Biochemist: The target is a heavy-metal-associated domain-containing protein from Streptococcus.

Its sequence, possibly one domain of the protein, is: METIYKIKGMTCAGCAKTVTEKLESVLGIQSIEISLENEEVKVTGYPLTFLLKRALRGTKFEISRSH

The starting minibinder is: PSELERLAEDLERVIESDEEIEASLRAKRSGSKEEYANTPVMRHFMNGLRIIFGDEGDEEKEEYYDEMMAAKSKEEARAVLEKMYNKAKEKLAQ

Backbone model:
């Protein structure tokens, strides 16, 4: 299953690396694909949105599901 | 059968299997997130969180998750699965 999330604040390669590291630890994720141009992350697997939000808690990044 | 009916059947099956519950705990202790997530117990549990509570966060959903992550014995893990099973049956009765 592929789900697309919008990540507000992800504007540079360093940000993308940080987001990737934080989200890869979340249970249920098989793979992650980052789009800096769109500020989006495509997640393969069975992610739970609240776990993605928890993983980014304390960072400047805000994550939401792109419908 | 509905998604919720299927979930209840799957939970009942894994609840009754000491072997599957122990396998999930062994995978958890291995440190491999991928191995743990792919155990039948965890696949049904994670799917159950989605089916019962939806995709959005809520306090009860998070409590189920946190309880399962804290479980270290098969009795503790089974108890969480039984709670989820009972919740699924409750919703089916509605």
């Amino acid at each position: 299953m592929e789900t697309i999330y919008k990540i507000k604040g992800m504007t540079c390669a360093g940000c993308a690396k940080t987001v990737t590291e934080k989200l890869e630890s979340v249970l249920g994720i098989q793979s992650i694909e980052i789009s800096l141009e769109n500020e989006e992350v495509k997640v393969t697997g069975y992610p739970l949105t609240f776990l993605l939000k928890r993983a980014l808690r304390g960072t400047k990044f805000e994550i939401s599901r792109s419908h | 059968p509905s998604e919720l009916e299927r979930l209840a059947e799957d939970l009942e099956r894994v609840i009754e299997s000491d072997e599957e519950i122990e396998a999930s705990l062994r995978a958890k202790r291995s440190g491999s997130k991928e191995e743990y997530a792919n155990t039948p117990v965890m696949r049904h549990f994670m799917n159950g969180l989605r089916i019962i509570f939806g995709d959005e966060g809520d306090e009860e959903k998070e409590e189920y998750y946190d309880e399962m992550m804290a479980a270290k014995s098969k009795e503790e893990a089974r108890a969480v699965l039984e709670k989820m099973y009972n919740k699924a049956k409750e919703k089916l009765a509605q």

Every structure and binding outcome here comes from computation rather than experiment.

What happens with the replacement K33N, in the binder's third helix?

Structural biologist: Predicted affinity is essentially unchanged. K33 rests against the target's S25, whereas the shorter asparagine hydrogen-bonds to the S25 backbone and touches target L27. The arrangements seem to be worth about the same, so the starting sequence remains the working design.

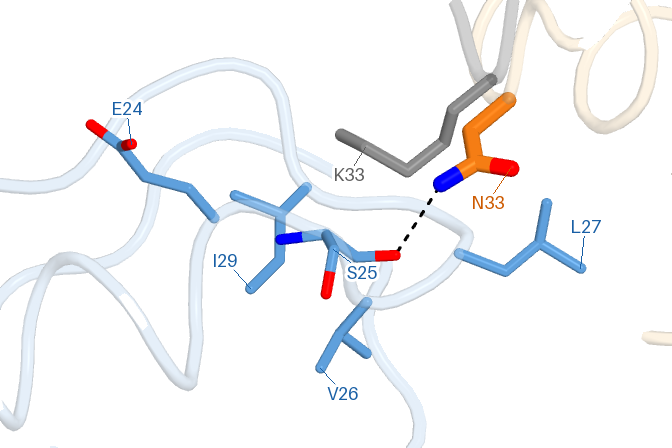
K33N, with the old side chain in gray, the new one in orange, and target residues E24, S25, V26, L27 and I29 in blue. The close-ups each come from a single predicted structure, whose polar contacts are dashed; only those that persist from model to model count as bonds in the text.

Biochemist: What about L49A, in the binder's helix 4?

Structural biologist: It is computed to be neutral. Alanine still reaches the target's L48, as leucine does, and binder R43 picks up a contact with target Y46. That may offset the smaller hydrophobic surface. The working design keeps L49.

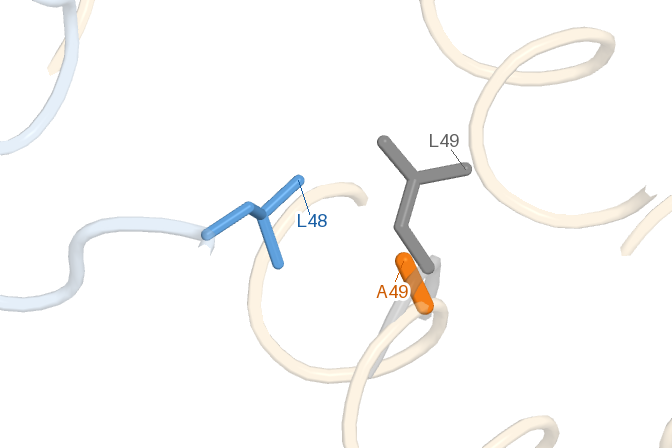
L49A beside the target's L48.

Biochemist: How does the variant with E62Y in helix 5 fare?

Structural biologist: Predicted affinity decreases. E62 lies against the target's F50 and forms a salt bridge with its R54. Tyrosine lacks the negative charge for that pairing, a plausible cause, but the variant cannot be placed reliably on the target, so its contacts are unknown. E62 stays.

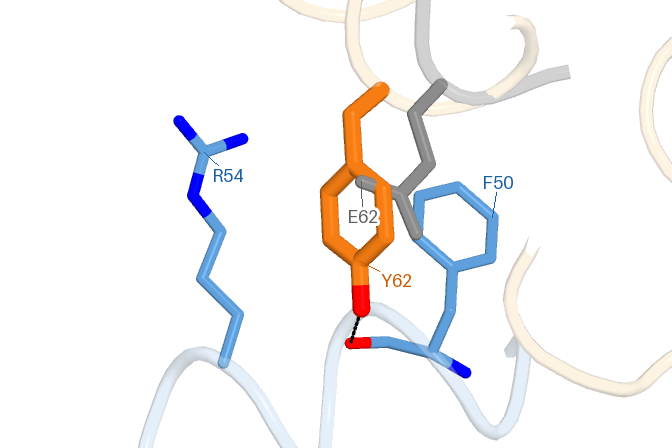
E62Y with target residues F50 and R54.

Biochemist: And M69A, further along that helix?

Structural biologist: This replacement is predicted to destabilize the complex and is not kept. M69 only grazes the target's L27, and the alanine variant has no dependable bound arrangement. The contacts do not explain the loss.

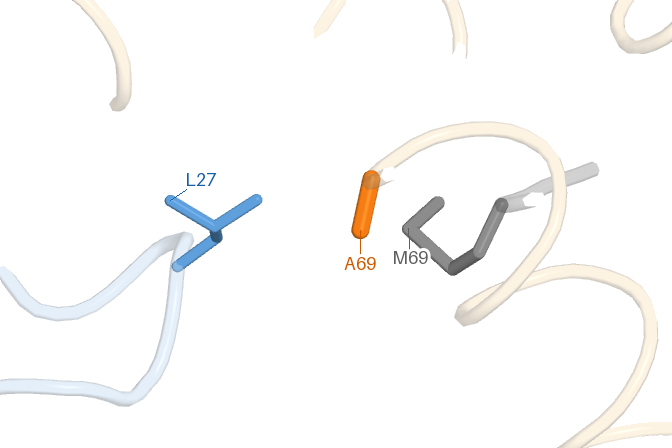
M69A shown with the target's L27.

Biochemist: What does M69V do at the same position?

Structural biologist: It leaves predicted affinity about level. Valine makes no lasting target contact, although the target's Y46 gains a hydrogen bond from the backbone of binder A37 and a contact with binder M46. Since valine is tolerated and alanine is not, some hydrophobic bulk here may support the binder's own fold. The working design retains M69.

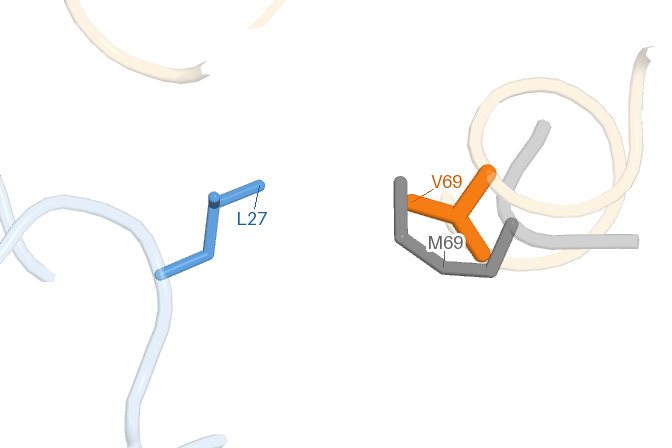
M69V shown with the target's L27.

Biochemist: How about Y36I, in helix 3?

Structural biologist: There is no appreciable change in predicted affinity. Isoleucine meets the target's L27 as tyrosine does, while binder A37 loses its contact with that leucine. Either a ring or a branched aliphatic group appears adequate against this hydrophobic side chain. Y36 stays.

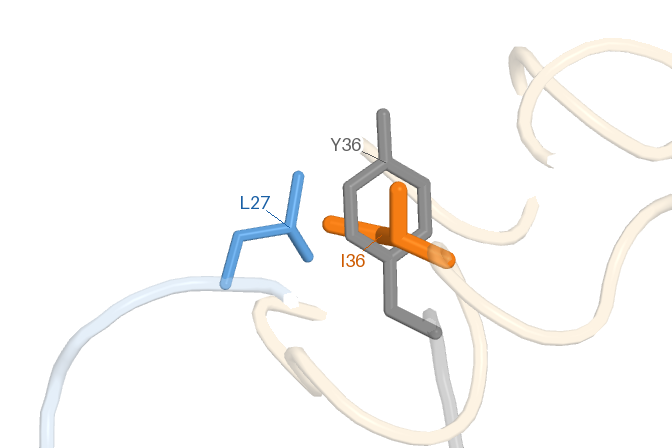
Y36I next to L27 of the target.

Biochemist: What comes of K61Q, in helix 5?

Structural biologist: Predicted affinity increases. Both lysine and glutamine lie against the target's F50, and the new contacts appear in the preceding binder loop, where E56 now touches target T49 and forms a salt bridge with target K53. A shorter, uncharged side chain may sit more comfortably near the target's positive K53 and R54, letting that loop settle. K61Q enters the working design.

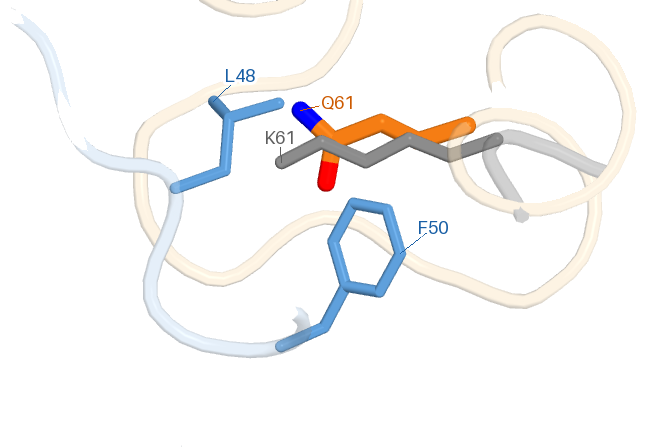
K61Q with target residues L48 and F50.

Biochemist: With Q61 in place, what is the effect of A37R in helix 3?

Structural biologist: It is computed to be unfavorable. Alanine sits against the target's L27, while arginine only brushes L27, I29 and Q30. Elsewhere, binder D55 gains a backbone-to-backbone hydrogen bond with target T49 and binder Y65 reaches L27, but the salt bridge from E56 to target K53 disappears. The gains apparently fail to cover that loss and a loosely seated arginine, so A37 remains.

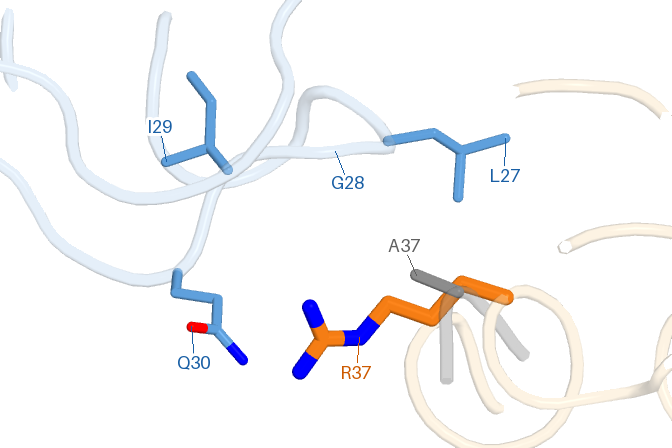
A37R with the target's L27, G28, I29 and Q30.

Biochemist: What about M42F, in helix 4?

Structural biologist: Predicted affinity increases greatly. Methionine scarcely reaches the target's L27, whereas phenylalanine lies against both L27 and G28. Glycine has no side chain, so a flat, rigid ring can approach the loop closely there, which probably explains the gain. Binder N47 also meets target Y46. Some packing is lost, that of binder K33 with S25 and of binder A37 and M46 with L27, suggesting that the interface adjusts around the ring. The working design now carries M42F and K61Q.

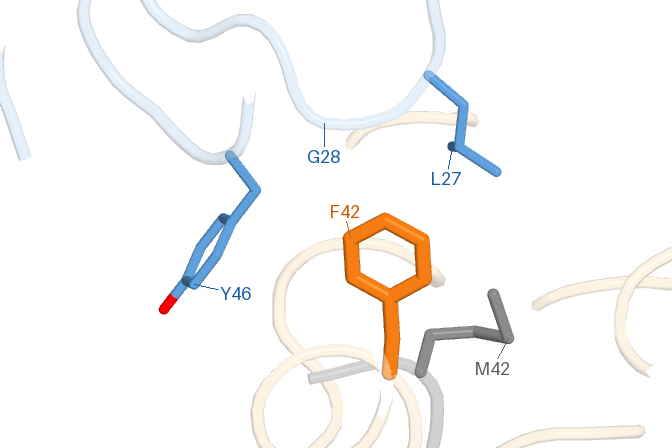
M42F with target residues L27, G28 and Y46.

Biochemist: And G57P, in the loop between helices 4 and 5?

Structural biologist: The modelled complex is about as stable as before. Glycine has no persistent target contact, while proline touches the target's T49 and K53. Proline also restricts the backbone, which might cancel the benefit of the added packing, but the contacts do not settle this. G57 is retained.

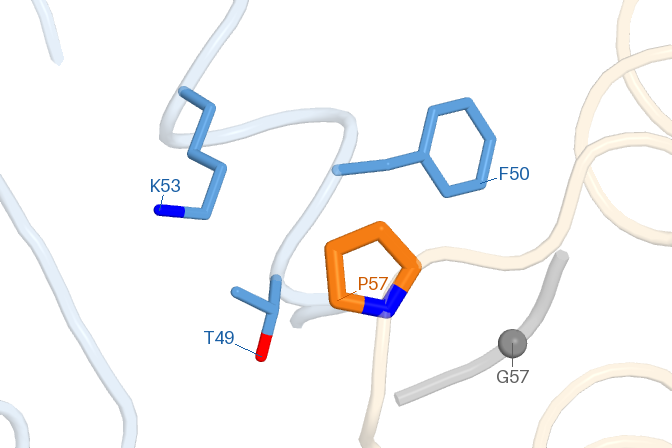
G57P with the target's T49, F50 and K53.

Biochemist: What does A37R do now that the binder has F42?

Structural biologist: This time it is computed to be neutral. Alanine now only skims the target's L27 and G28. Arginine hydrogen-bonds to the backbones of target L27 and I29 and lies along G28, I29, Q30 and Y46. The cost of immobilizing and desolvating a long charged side chain may absorb what these contacts provide. The same replacement can thus fare differently as its neighbors change. The working design keeps A37.

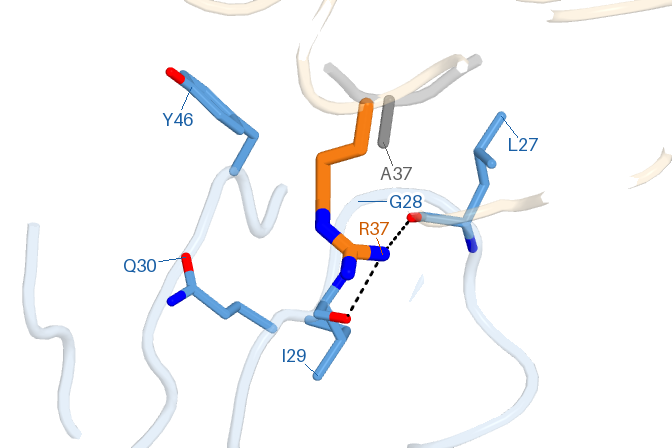
A37R with target residues L27, G28, I29, Q30 and Y46.

Biochemist: Returning to position 33 in helix 3, how does K33L fare?

Structural biologist: Predicted affinity decreases. In the current working design, K33 hydrogen-bonds to the backbone of the target's S25 and leans against its L27. Leucine preserves the L27 contact, but its side chain cannot donate a hydrogen bond, which is the likely cost. K33 stays.

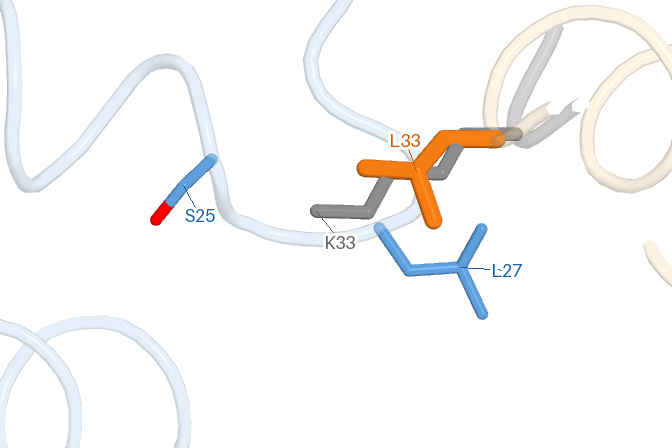
K33L beside the target's S25 and L27.

Biochemist: And K33I?

Structural biologist: That is predicted to destabilize the complex strongly, so it too is set aside. Like leucine, isoleucine touches target L27 without bonding to the S25 backbone. Asparagine, which makes that bond, is tolerated in the starting design, so a polar donor seems to matter. Isoleucine's branching near the backbone may suit the helix less well than leucine's shape, though their contacts do not distinguish them.

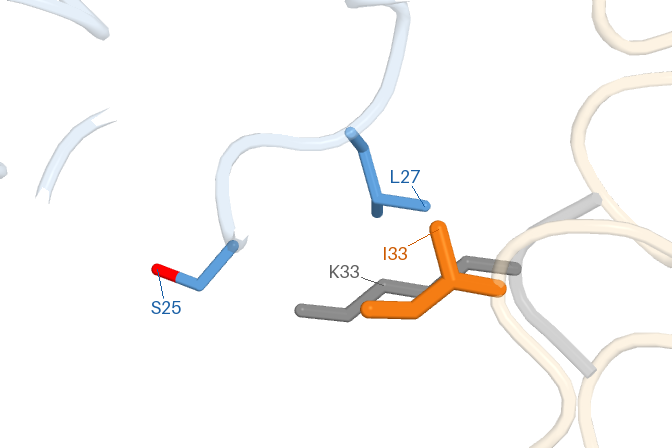
K33I beside the target's S25 and L27.

Biochemist: What happens with Q61W, in helix 5?

Structural biologist: Predicted affinity decreases sharply. In the working design, Q61 nestles against the target's L48 and F50. Tryptophan leaves L48 and spreads over F50, L51 and R54. Binder L49 gains a contact with F50, binder R50 with L48, and binder D55 bonds to the backbone of target T49. However, K33 loses its hydrogen bond to target S25, and binder M46 and N47 both part from target Y46. The bulky ring seems to shift the binder at the expense of distant contacts. Q61 is kept.

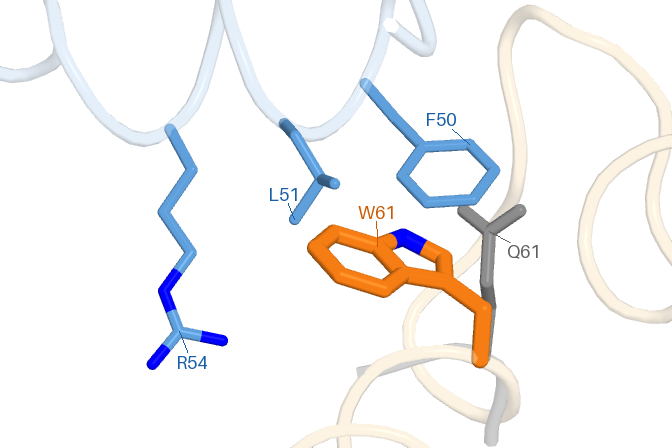
Q61W with target residues F50, L51 and R54, the old binder superimposed on the new pose.

Biochemist: How about E35M, in helix 3?

Structural biologist: Predicted affinity holds steady. Neither glutamate nor methionine engages the target consistently, so the change of charge and polarity probably falls outside the interface. E35 remains.

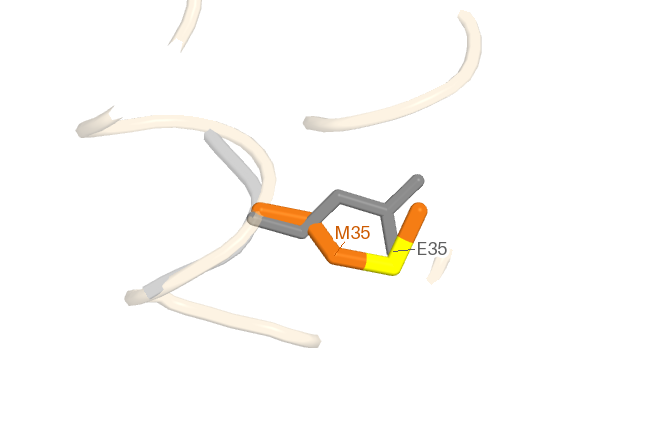
E35M, with no target residue near enough to be drawn.

Biochemist: What does Q61G do in helix 5?

Structural biologist: It is computed to be highly unfavorable and is not carried forward. Where glutamine meets the target's L48 and F50, glycine hardly reaches even F50. Binder N47 loses target Y46, and binder R50 moves from target M1 to L48. Binder D55 trades the hydrogen bond from its own backbone to target T49 for one to that residue's backbone, and K33 gains a bond to the backbone of target E24. Removing the side chain probably leaves a gap, and glycine may also loosen the helix.

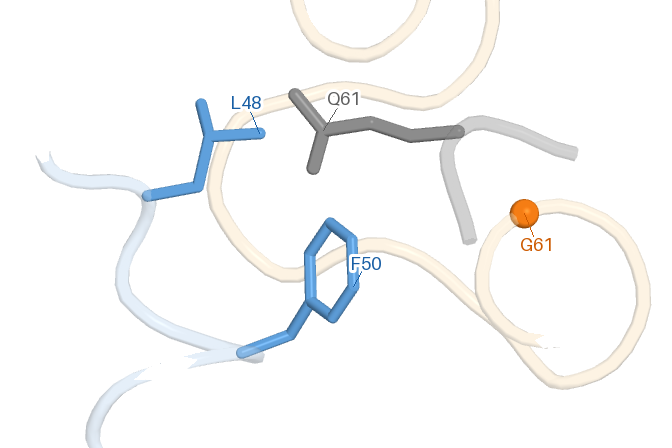
Q61G with the target's L48 and F50.

Biochemist: And Q61Y?

Structural biologist: The result is a large decrease in predicted affinity, and Q61 stays. Tyrosine keeps glutamine's contacts with target L48 and F50 and adds L51, while binder E62 presses against target R54. Yet N47 loses target Y46, R50 loses target M1, and the D55 backbone loses its hydrogen bond to target T49. Tryptophan, glycine and tyrosine all separate N47 from Y46, suggesting that the side chain at position 61 influences how the whole binder sits.

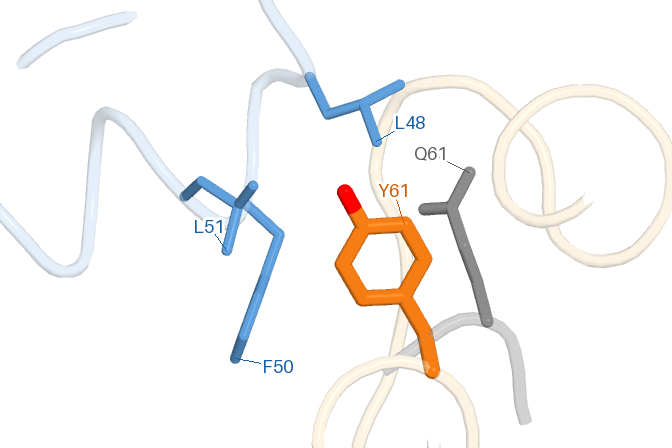
Q61Y with target residues L48, F50 and L51.

Biochemist: Which design comes out best overall?

Structural biologist: The one combining K61Q and M42F. Its predicted affinity is far above that of the start, and its interface is modelled with confidence.

Its sequence is: PSELERLAEDLERVIESDEEIEASLRAKRSGSKEEYANTPVFRHFMNGLRIIFGDEGDEEQEEYYDEMMAAKSKEEARAVLEKMYNKAKEKLAQ

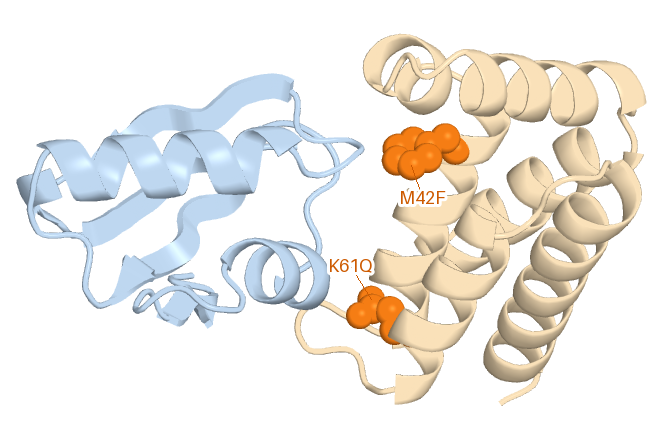
The whole final complex, with the target in pale blue, the binder in pale orange and the side chains changed by M42F and K61Q as orange spheres.

Biochemist: So what does this target want from a binder?

Structural biologist: The predictions favor hydrophobic cover for the target's L27 and G28, supplied by an aromatic ring at binder position 42, with Y36 helping at L27. They also favor covering the target's stretch from Y46 to L51. There, binder R43, M46 and N47 meet Y46, binder M46 and L49 meet L48, and binder Y65 lies across F50 and L51. Position 61, against L48 and F50, does best with the medium-sized, neutral glutamine among the residues tried.

Around this packing, the models favor polar partners: a hydrogen-bond donor at binder position 33 for the target's S25 backbone, and an acidic side chain at 62 for its R54. Binder D66 and D55 add salt bridges to target R54 and R65 respectively, though no variant tests them.

The predictions argue against large rings or glycine at 61, purely aliphatic side chains at 33, tyrosine at 62 and alanine at 69. Extra contacts alone, as with proline at 57 or arginine at 37, bring no computed gain. What the predictions favor is a side chain that fits its own patch while leaving the rest of the binder well seated.